# Mutating a minibinder against an NADPH-dependent FMN reductase-like protein

The target was an NADPH-dependent FMN reductase-like domain-containing protein from *Saccharopolyspora*.

Target sequence: MAEFAVLTGHLDRRSRPGAISRTLAAELRDRGAEVTEIAVGALPHSTLMARDHRHPAVLRTQRVLTGVEAAAVVLPRYEPHGSAPLRSWLAMLPAEALRGKSVLPLGLGTVRSQATGLGAQLCSGIALPPVFLYDDWFAPDRDWEPNSRAFALLRQAAAALAASALPESAAA

Starting binder sequence: MKEIKKVIKDFLDKAKKLNKKELKKEADKAFNEIIKIAKEALKEKGFSEAEIEDISYALEELLFEFFSLHIMRKK

The two are predicted to dock like this:
């Protein structure tokens, strides 16, 4: 059974990044995977600010990421290098944690040109082609439910991430 | 916005007195309180949920850097 992580840098799970994370996770779970959603922004901000790598929540979440086969990172609002909480959390990772693992960047914004450079230099993993979603594809009155186009892209993203974790993806 | 000024002012006064461990707790409280105040004010002004989310993200970035500066300077 393949294990994945989905990282968000924001506290509020009732947000567009939260909706992306839970939809992608559900699609991966439908494929038989185990998925952990890591909302880095839900960790104590002062712990992240101080780079307190020994804090139990930091250790627990980083242990999860170190154990997965591949990861996705939700990067809203045209921030190709992630939110400040996420960057601080990533800076505490062991250098080898994502070595040889695929990382799928998922962007959220208003214009397609904002996808340029998305996820580059974010971490040491193998960056997959990013998936870009538009802000207005999410319904605020239905807990930011993605529309059919966003859902189709997230289903494709799950397939791509799952495929990247198979031994054949590296050789065949 | 005047309420946010009070939260910041109270935090800065505490930063003069508290050690790093104590100040970290006050920073978390102040951070969360400022975000809550800002979101409520934006809602009262008629901003959409999408606009509130966007502005909140920008504010969170600024607050993270502000509080980080004060915590990292403490012993």
């Amino acid at each position: 059974m393949a294990e994945f992580a989905v990282l968000t840098g924001h506290l509020d799970r009732r947000s567009r990044p939260g909706a992306i994370s839970r939809t992608l996770a559900a699609e991966l779970r439908d494929r038989g995977a185990e998925v952990t959603e890591i909302a880095v922004g839900a960790l104590p901000h002062s712990t992240l600010m101080a780079r307190d790598h020994r804090h139990p929540a930091v250790l627990r979440t980083q242990r999860v990421l170190t154990g997965v086969e591949a990861a996705a990172v939700v990067l809203p609002r045209y921030e190709p290098h992630g939110s400040a909480p996420l960057r601080s959390w990533l800076a505490m990772l062991p250098a080898e944690a994502l070595r040889g693992k695929s990382v799928l960047p998922l962007g959220l914004g208003t214009v397609r040109s904002q996808a340029t450079g998305l996820g580059a230099q974010l971490c040491s993993g193998i960056a997959l082609p990013p998936v870009f979603l538009y802000d207005d594809w999410f319904a605020p009155d239905r807990d930011w439910e993605p529309n059919s186009r966003a859902f189709a892209l997230l289903r494709q993203a799950a397939a791509a991430l799952a495929a990247s974790a198979l031994p054949e993806s590296a050789a065949a | 916005m005047k309420e946010i000024k009070k939260v910041i002012k109270d935090f800065l006064d505490k930063a003069k007195k508290l050690n790093k461990k104590e100040l970290k707790k006050e920073a978390d409280k102040a951070f969360n309180e400022i975000i809550k105040i800002a979101k409520e004010a934006l809602k009262e002004k008629g901003f959409s949920e999408a606009e509130i989310e966007d502005i909140s993200y920008a504010l969170e970035e600024l607050l993270f850097e502000f509080f980080s500066l004060h915590i990292m300077r403490k012993k």

Every structure and outcome here came from computational prediction, not laboratory measurement.

## 1. E53K

The E53K mutant was predicted to bind about as tightly as the parent sequence, here the starting binder. In the binder's third helix, E53 had rested against target S15 and R16, forming a salt bridge and a backbone hydrogen bond with R16. Lysine exchanged these for a salt bridge to target D12. An acidic and a basic partner both lay within reach, which may explain why the charge reversal was tolerated. The mutation was not kept.

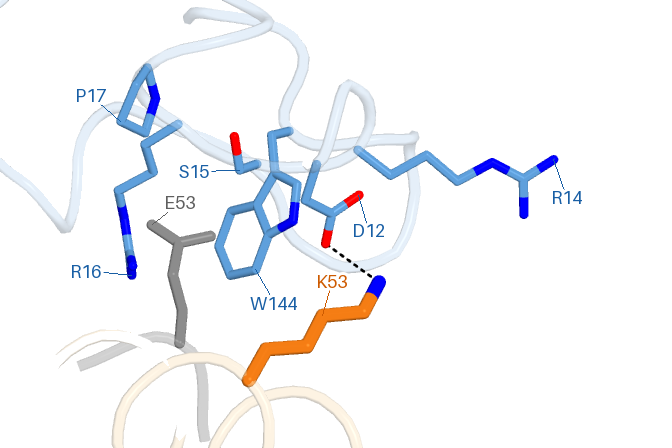
E53K near target D12, S15 and R16, with the old side chain in gray, the new one in orange and target residues in blue. Here and below, any dashes link polar atoms that lie close in one sampled model; only those that persist from model to model count as bonds in the text.

## 2. K24L and E61T

Together, K24L and E61T gave a mutant predicted to bind more weakly. In the second helix, leucine lay against target S46 and A50 but gave up lysine's salt bridge to target D52 and its backbone hydrogen bond to S46. In the third helix, E61 had contacted target S83 and hydrogen-bonded to the backbone of A84, whereas the shorter threonine only grazed E79 and A84. Either mutation could have been responsible, and both were dropped.

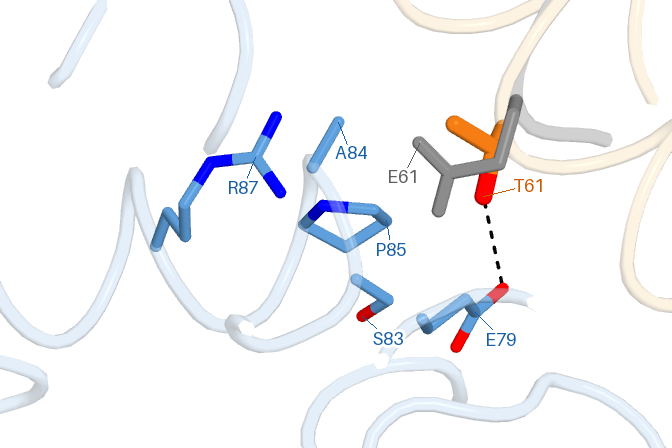
E61T beside target E79, S83 and A84.

## 3. K24F

With K24F, the binder was predicted to bind more tightly. Phenylalanine lost the salt bridge to target D52 but lay against target S46 and A50. A broad, rigid ring probably covered these small residues better than a flexible lysine. Elsewhere, binder E60 gained a hydrogen bond to the backbone of target L11. This mutant became the parent sequence.

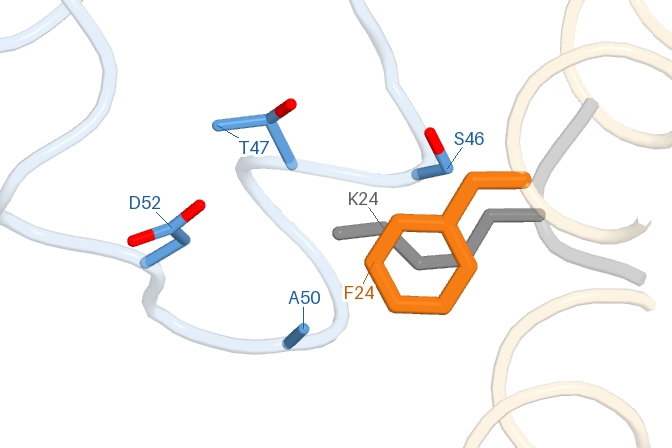
K24F with target S46, A50 and D52.

## 4. A50S

The A50S mutant was predicted to bind more weakly than the new parent sequence. The binder's A50, near the start of the third helix, hydrogen-bonded through its backbone to target R16. Serine kept that bond and added another to R16, so the contacts did not explain the decline. Serine's lower helix propensity may have mattered, and alanine stayed.

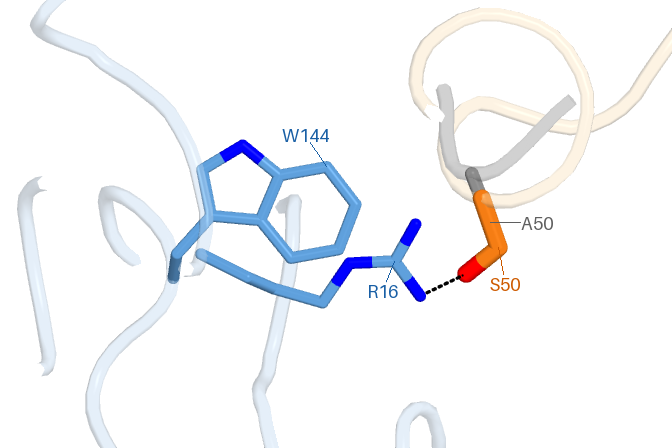
A50S next to target R16 and W144.

## 5. A50H

Histidine at the same position, A50H, was also predicted to weaken binding. It retained the backbone bond to target R16, hydrogen-bonded to the backbone of target D135 and touched P140 and W144. As with serine, extra contacts brought no benefit, suggesting that a small, helix-favoring residue suited this spot. The mutation was discarded.

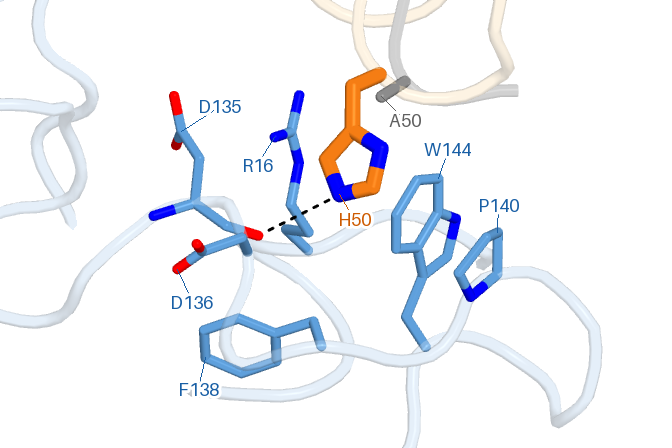
A50H among target R16, D135, P140 and W144.

## 6. F64V

F64V produced a mutant predicted to bind far more weakly. From the third helix, F64 had nestled among target H45, L48, M49, A84 and P85. With valine, the binder could not be placed reliably on the target. The small, branched side chain presumably left this largely hydrophobic pocket underfilled, and phenylalanine was retained.

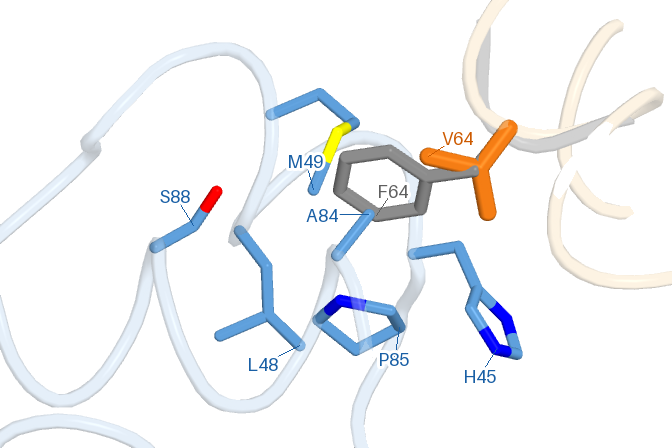
F64V facing target H45, L48, M49, A84 and P85.

## 7. E60L and E61Y

The mutant carrying E60L and E61Y was predicted to bind much more weakly. In the parent sequence, E60 hydrogen-bonded to the backbone of target L11, while E61 bonded to the backbone of target A84 and formed a salt bridge with R87. Neither replacement had a carboxylate to continue these interactions. No dependable binding arrangement emerged, the two effects could not be separated, and neither mutation was kept.

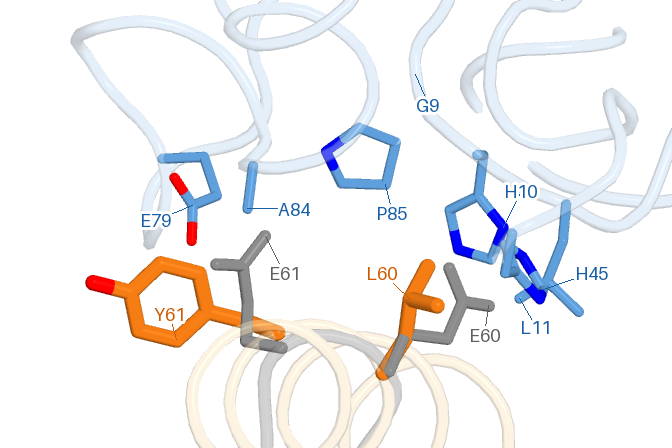
E60L and E61Y near target L11, E79 and A84.

## 8. E53K and E61L

When E53K was paired with E61L, the binder was predicted to bind far more weakly. Its position on the target became uncertain once it lacked the glutamates that had paired with target R16 and R87. E53K alone had been neutral in the starting binder, which pointed toward E61L or the combination as the cause. Both were set aside.

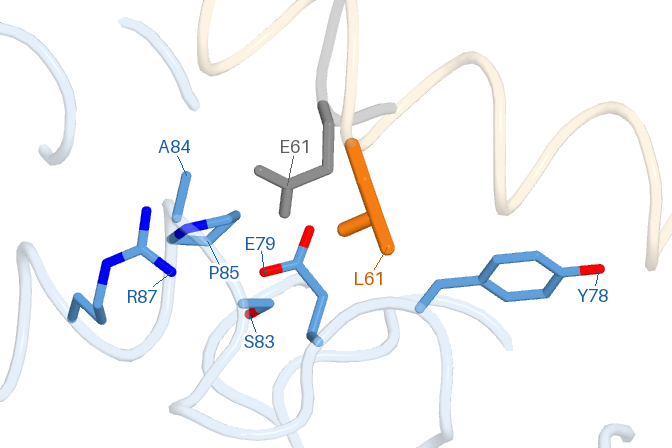
E61L with target E79, A84 and R87.

## 9. E53F and Y57F

Combining E53F with Y57F was predicted to make binding much weaker. E53 had engaged target S15 and R16, and Y57, one helical turn along, had lain against target H10, P17 and P76. The mutant lacked both the carboxylate and the tyrosine hydroxyl, and yielded no trustworthy complex. This patch may have needed polar groups, although neither mutation was tested alone. The parent sequence stood.

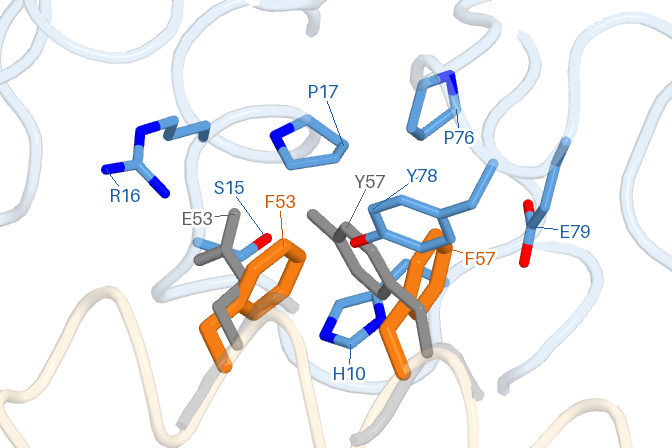
E53F and Y57F near target H10, S15, R16 and P17.

## 10. M72E

The M72E mutant was predicted to bind more weakly. At the end of the third helix, methionine had only brushed target M49 and A50, and glutamate kept just a faint contact with M49. Binder E61 also lost touch with target S83. A charge may have been unwelcome beside this nonpolar surface, though such light contacts offered little evidence. Methionine remained.

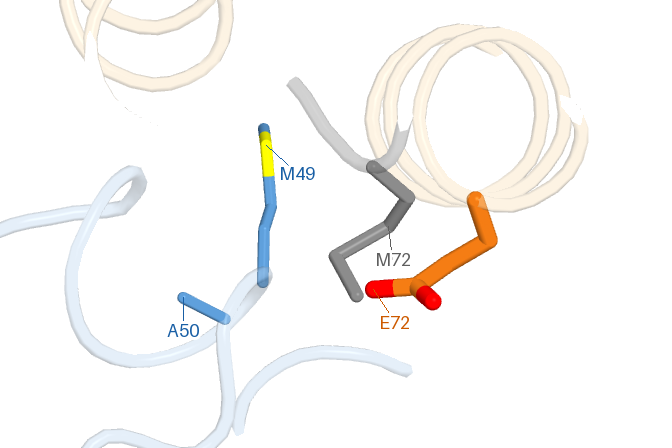
M72E beside target M49 and A50.

## 11. F24I

With F24I, the binder was predicted to bind far more weakly. Isoleucine still touched target S46 and A50, but binder D28 lost its hydrogen bonds to the side chain and backbone of S46, and binder I35 lost contact with target L11. Hydrophobicity alone seemed insufficient at position 24, where the flat ring may have helped seat the second helix. F24 was kept.

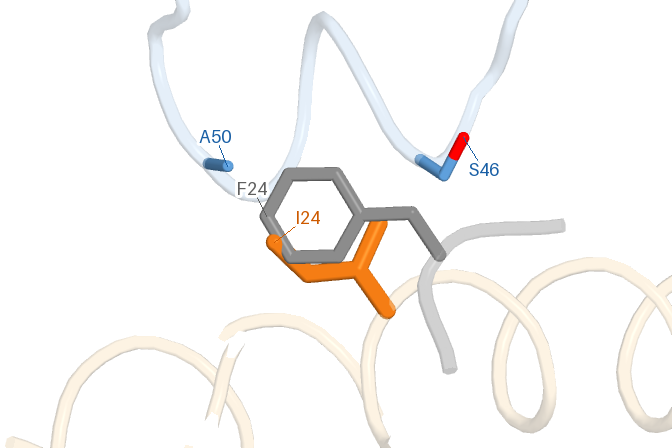
F24I against target S46 and A50.

## 12. E61R

Reversing a charge with E61R gave a mutant predicted to bind more weakly. E61 sat close to the similarly charged target E79, and arginine turned that apparent repulsion into a salt bridge, also hydrogen-bonding to the backbone of target Y78. However, it abandoned the bonds to target A84 and R87, which were probably worth more. The mutation was not adopted.

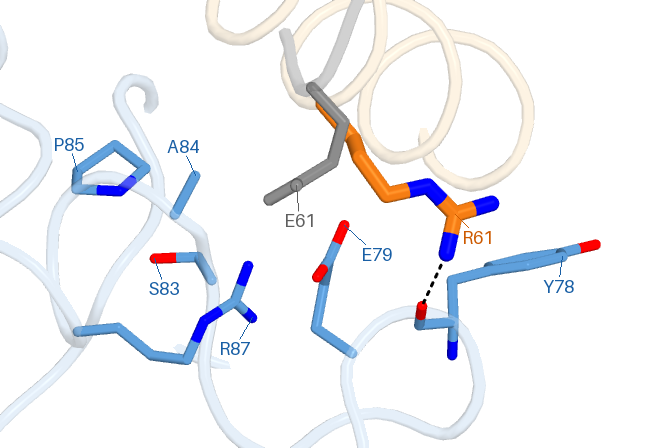
E61R among target Y78, E79, A84 and R87.

## 13. L63Y

The L63Y mutant was predicted to bind much more weakly. L63, in the third helix, had made no consistent contact with the target. Tyrosine reached target H45, but binder F31 lost its contact with that histidine and binder D28 lost its hydrogen bond to the H45 backbone. The larger ring seemed to disturb an existing fit, and leucine stayed.

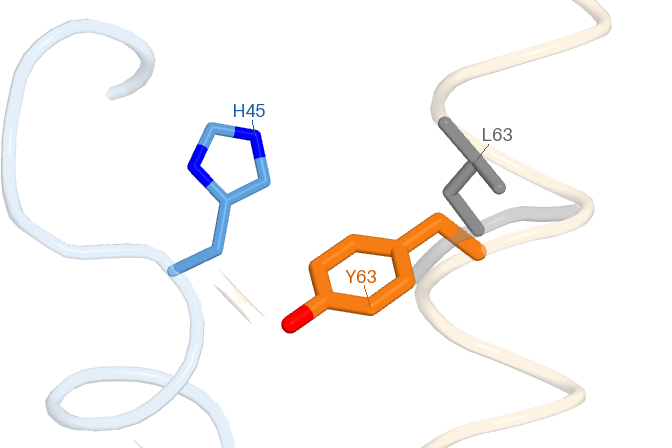
L63Y approaching target H45.

## 14. S68F and M72W

Introducing S68F and M72W together was predicted to make binding far weaker. Phenylalanine touched target M49, as serine already had, while tryptophan lost methionine's light contacts with target M49 and A50. The end of the third helix may have lacked room for so much bulk, but the contacts did not single out either mutation. Both were dropped.

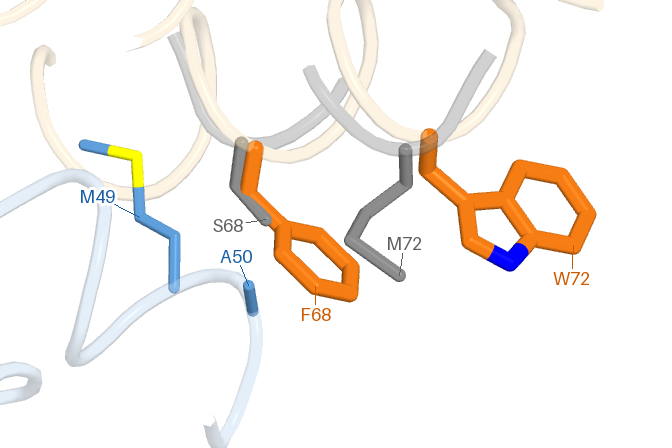
S68F and M72W near target M49 and A50.

## 15. E61M

For E61M, the binder was predicted to bind far more weakly. Methionine lay against target E79, S83 and P85, but did not replace the hydrogen bond to A84 or the salt bridge to R87. Binder Y57 also lost contact with target P17. A similar length without the carboxylate appeared inadequate, so glutamate was retained.

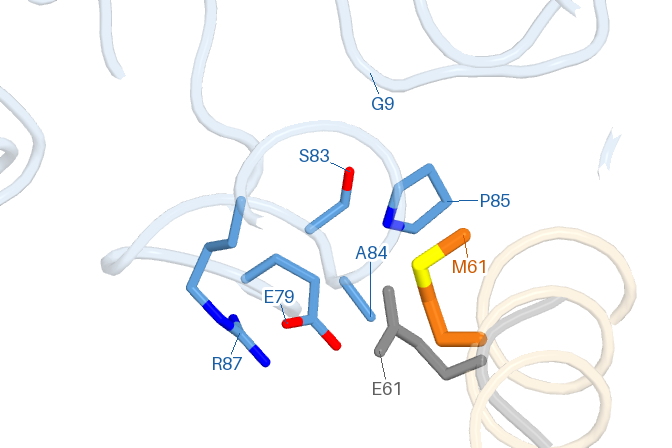
E61M with target E79, S83, P85 and R87.

## 16. E61K

The E61K mutant was predicted to bind more weakly. Lysine only skimmed target Y78 and E79, and lost the links to A84 and R87. Like the other replacements here, it suggested that those links outweighed any repulsion from E79. The parent sequence was unchanged.

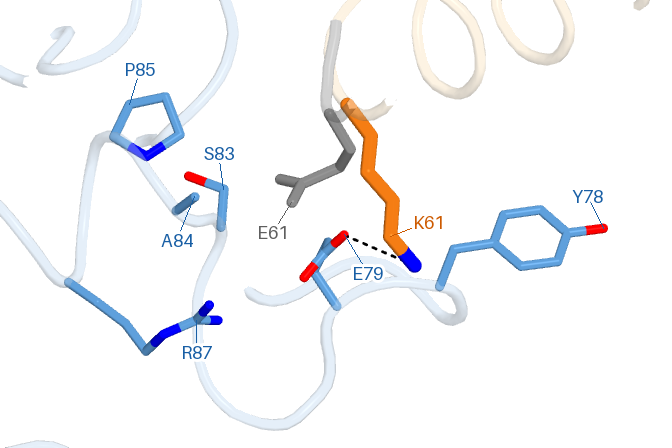
E61K near target Y78, E79, A84 and R87.

## 17. A27V and E49P

With A27V and E49P, the mutant was predicted to bind more tightly. In the second helix, alanine had made no lasting target contact, whereas valine reached target S46 and M49, as binder M72 now did too. Proline kept glutamate's contacts with target P140 and W144 from the start of the third helix, where its ring is usually well tolerated. Better filling near M49, a nonpolar partner for W144, or both could have helped. The pair was carried into the new parent sequence.

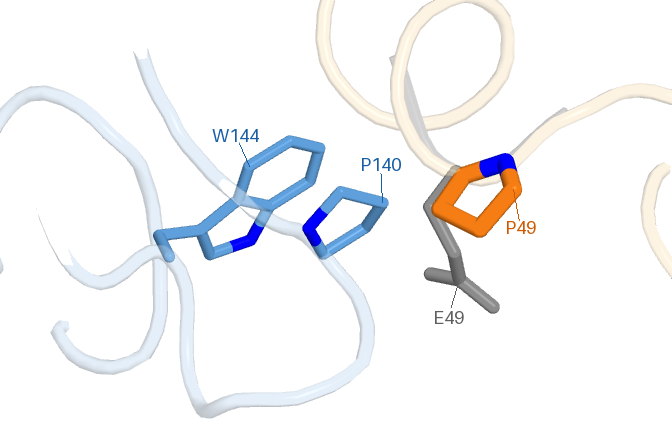
E49P against target P140 and W144.

## 18. F24S and D28N

The mutant with F24S and D28N was predicted to bind more weakly. Serine kept the backbone hydrogen bond to target S46 that F24 made in this parent sequence, but lost the ring's contacts with S46 and A50. Asparagine preserved aspartate's hydrogen bonds to target H45 and S46, though it no longer touched P44. Losing the ring was a plausible cause, but losing the charge could also have contributed. Neither mutation was kept.

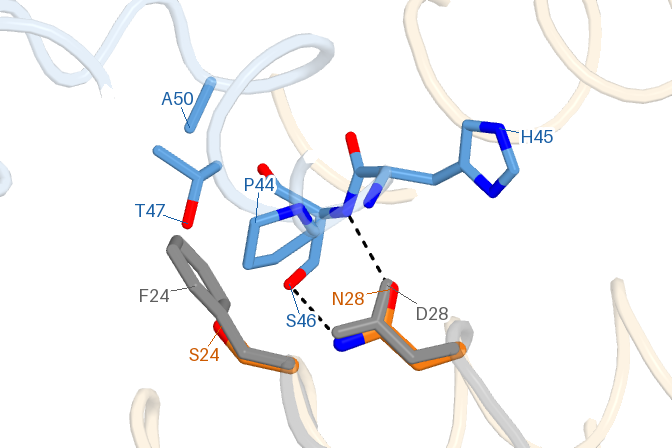
F24S and D28N beside target P44, H45, S46 and A50.

## The final design

Mutant 17 was the best overall, carrying K24F, A27V and E49P. It was predicted to bind far more tightly than the starting binder, with a confidently modelled interface.

Final binder sequence: MKEIKKVIKDFLDKAKKLNKKELFKEVDKAFNEIIKIAKEALKEKGFSPAEIEDISYALEELLFEFFSLHIMRKK

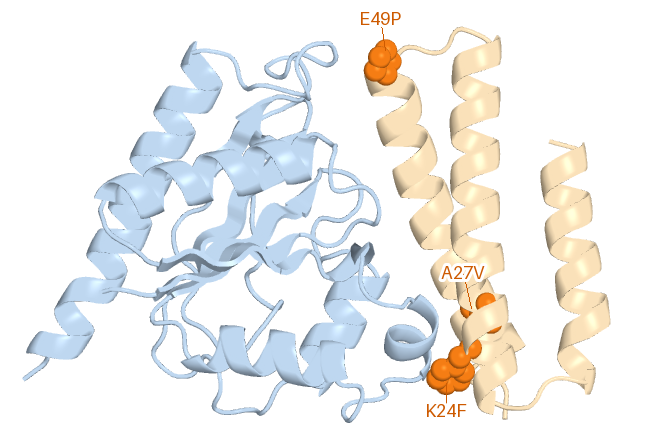
The whole final complex, with the target in pale blue, the binder in pale orange and the side chains that differ from the start as orange spheres.

## What the predictions favored

Around target H45 to A50, the predictions favored well-fitted nonpolar side chains: binder F64 in the pocket bounded by L48, M49 and P85, and F24 over S46 and A50. Binder F31, V27 and M72 lined the same surface, while D28 supplied hydrogen bonds to target H45 and S46.

Along the third helix, they favored glutamate at 61, reaching target A84 and R87, and alanine at 50, its backbone bonded to target R16. Binder E53 and D54 also paired with R16, although 53 tolerated lysine. Binder Y57 lay against target P17, and E60 bonded to target L11. P49 sat against target W144, but its benefit was seen only together with V27.

The changes to avoid were smaller side chains at binder positions 24 and 64, any of the tested replacements for E61, serine or histidine at 50, tyrosine at 63, glutamate at 72, and paired aromatics at 68 and 72. New contacts tended not to improve predicted binding when they displaced existing ones.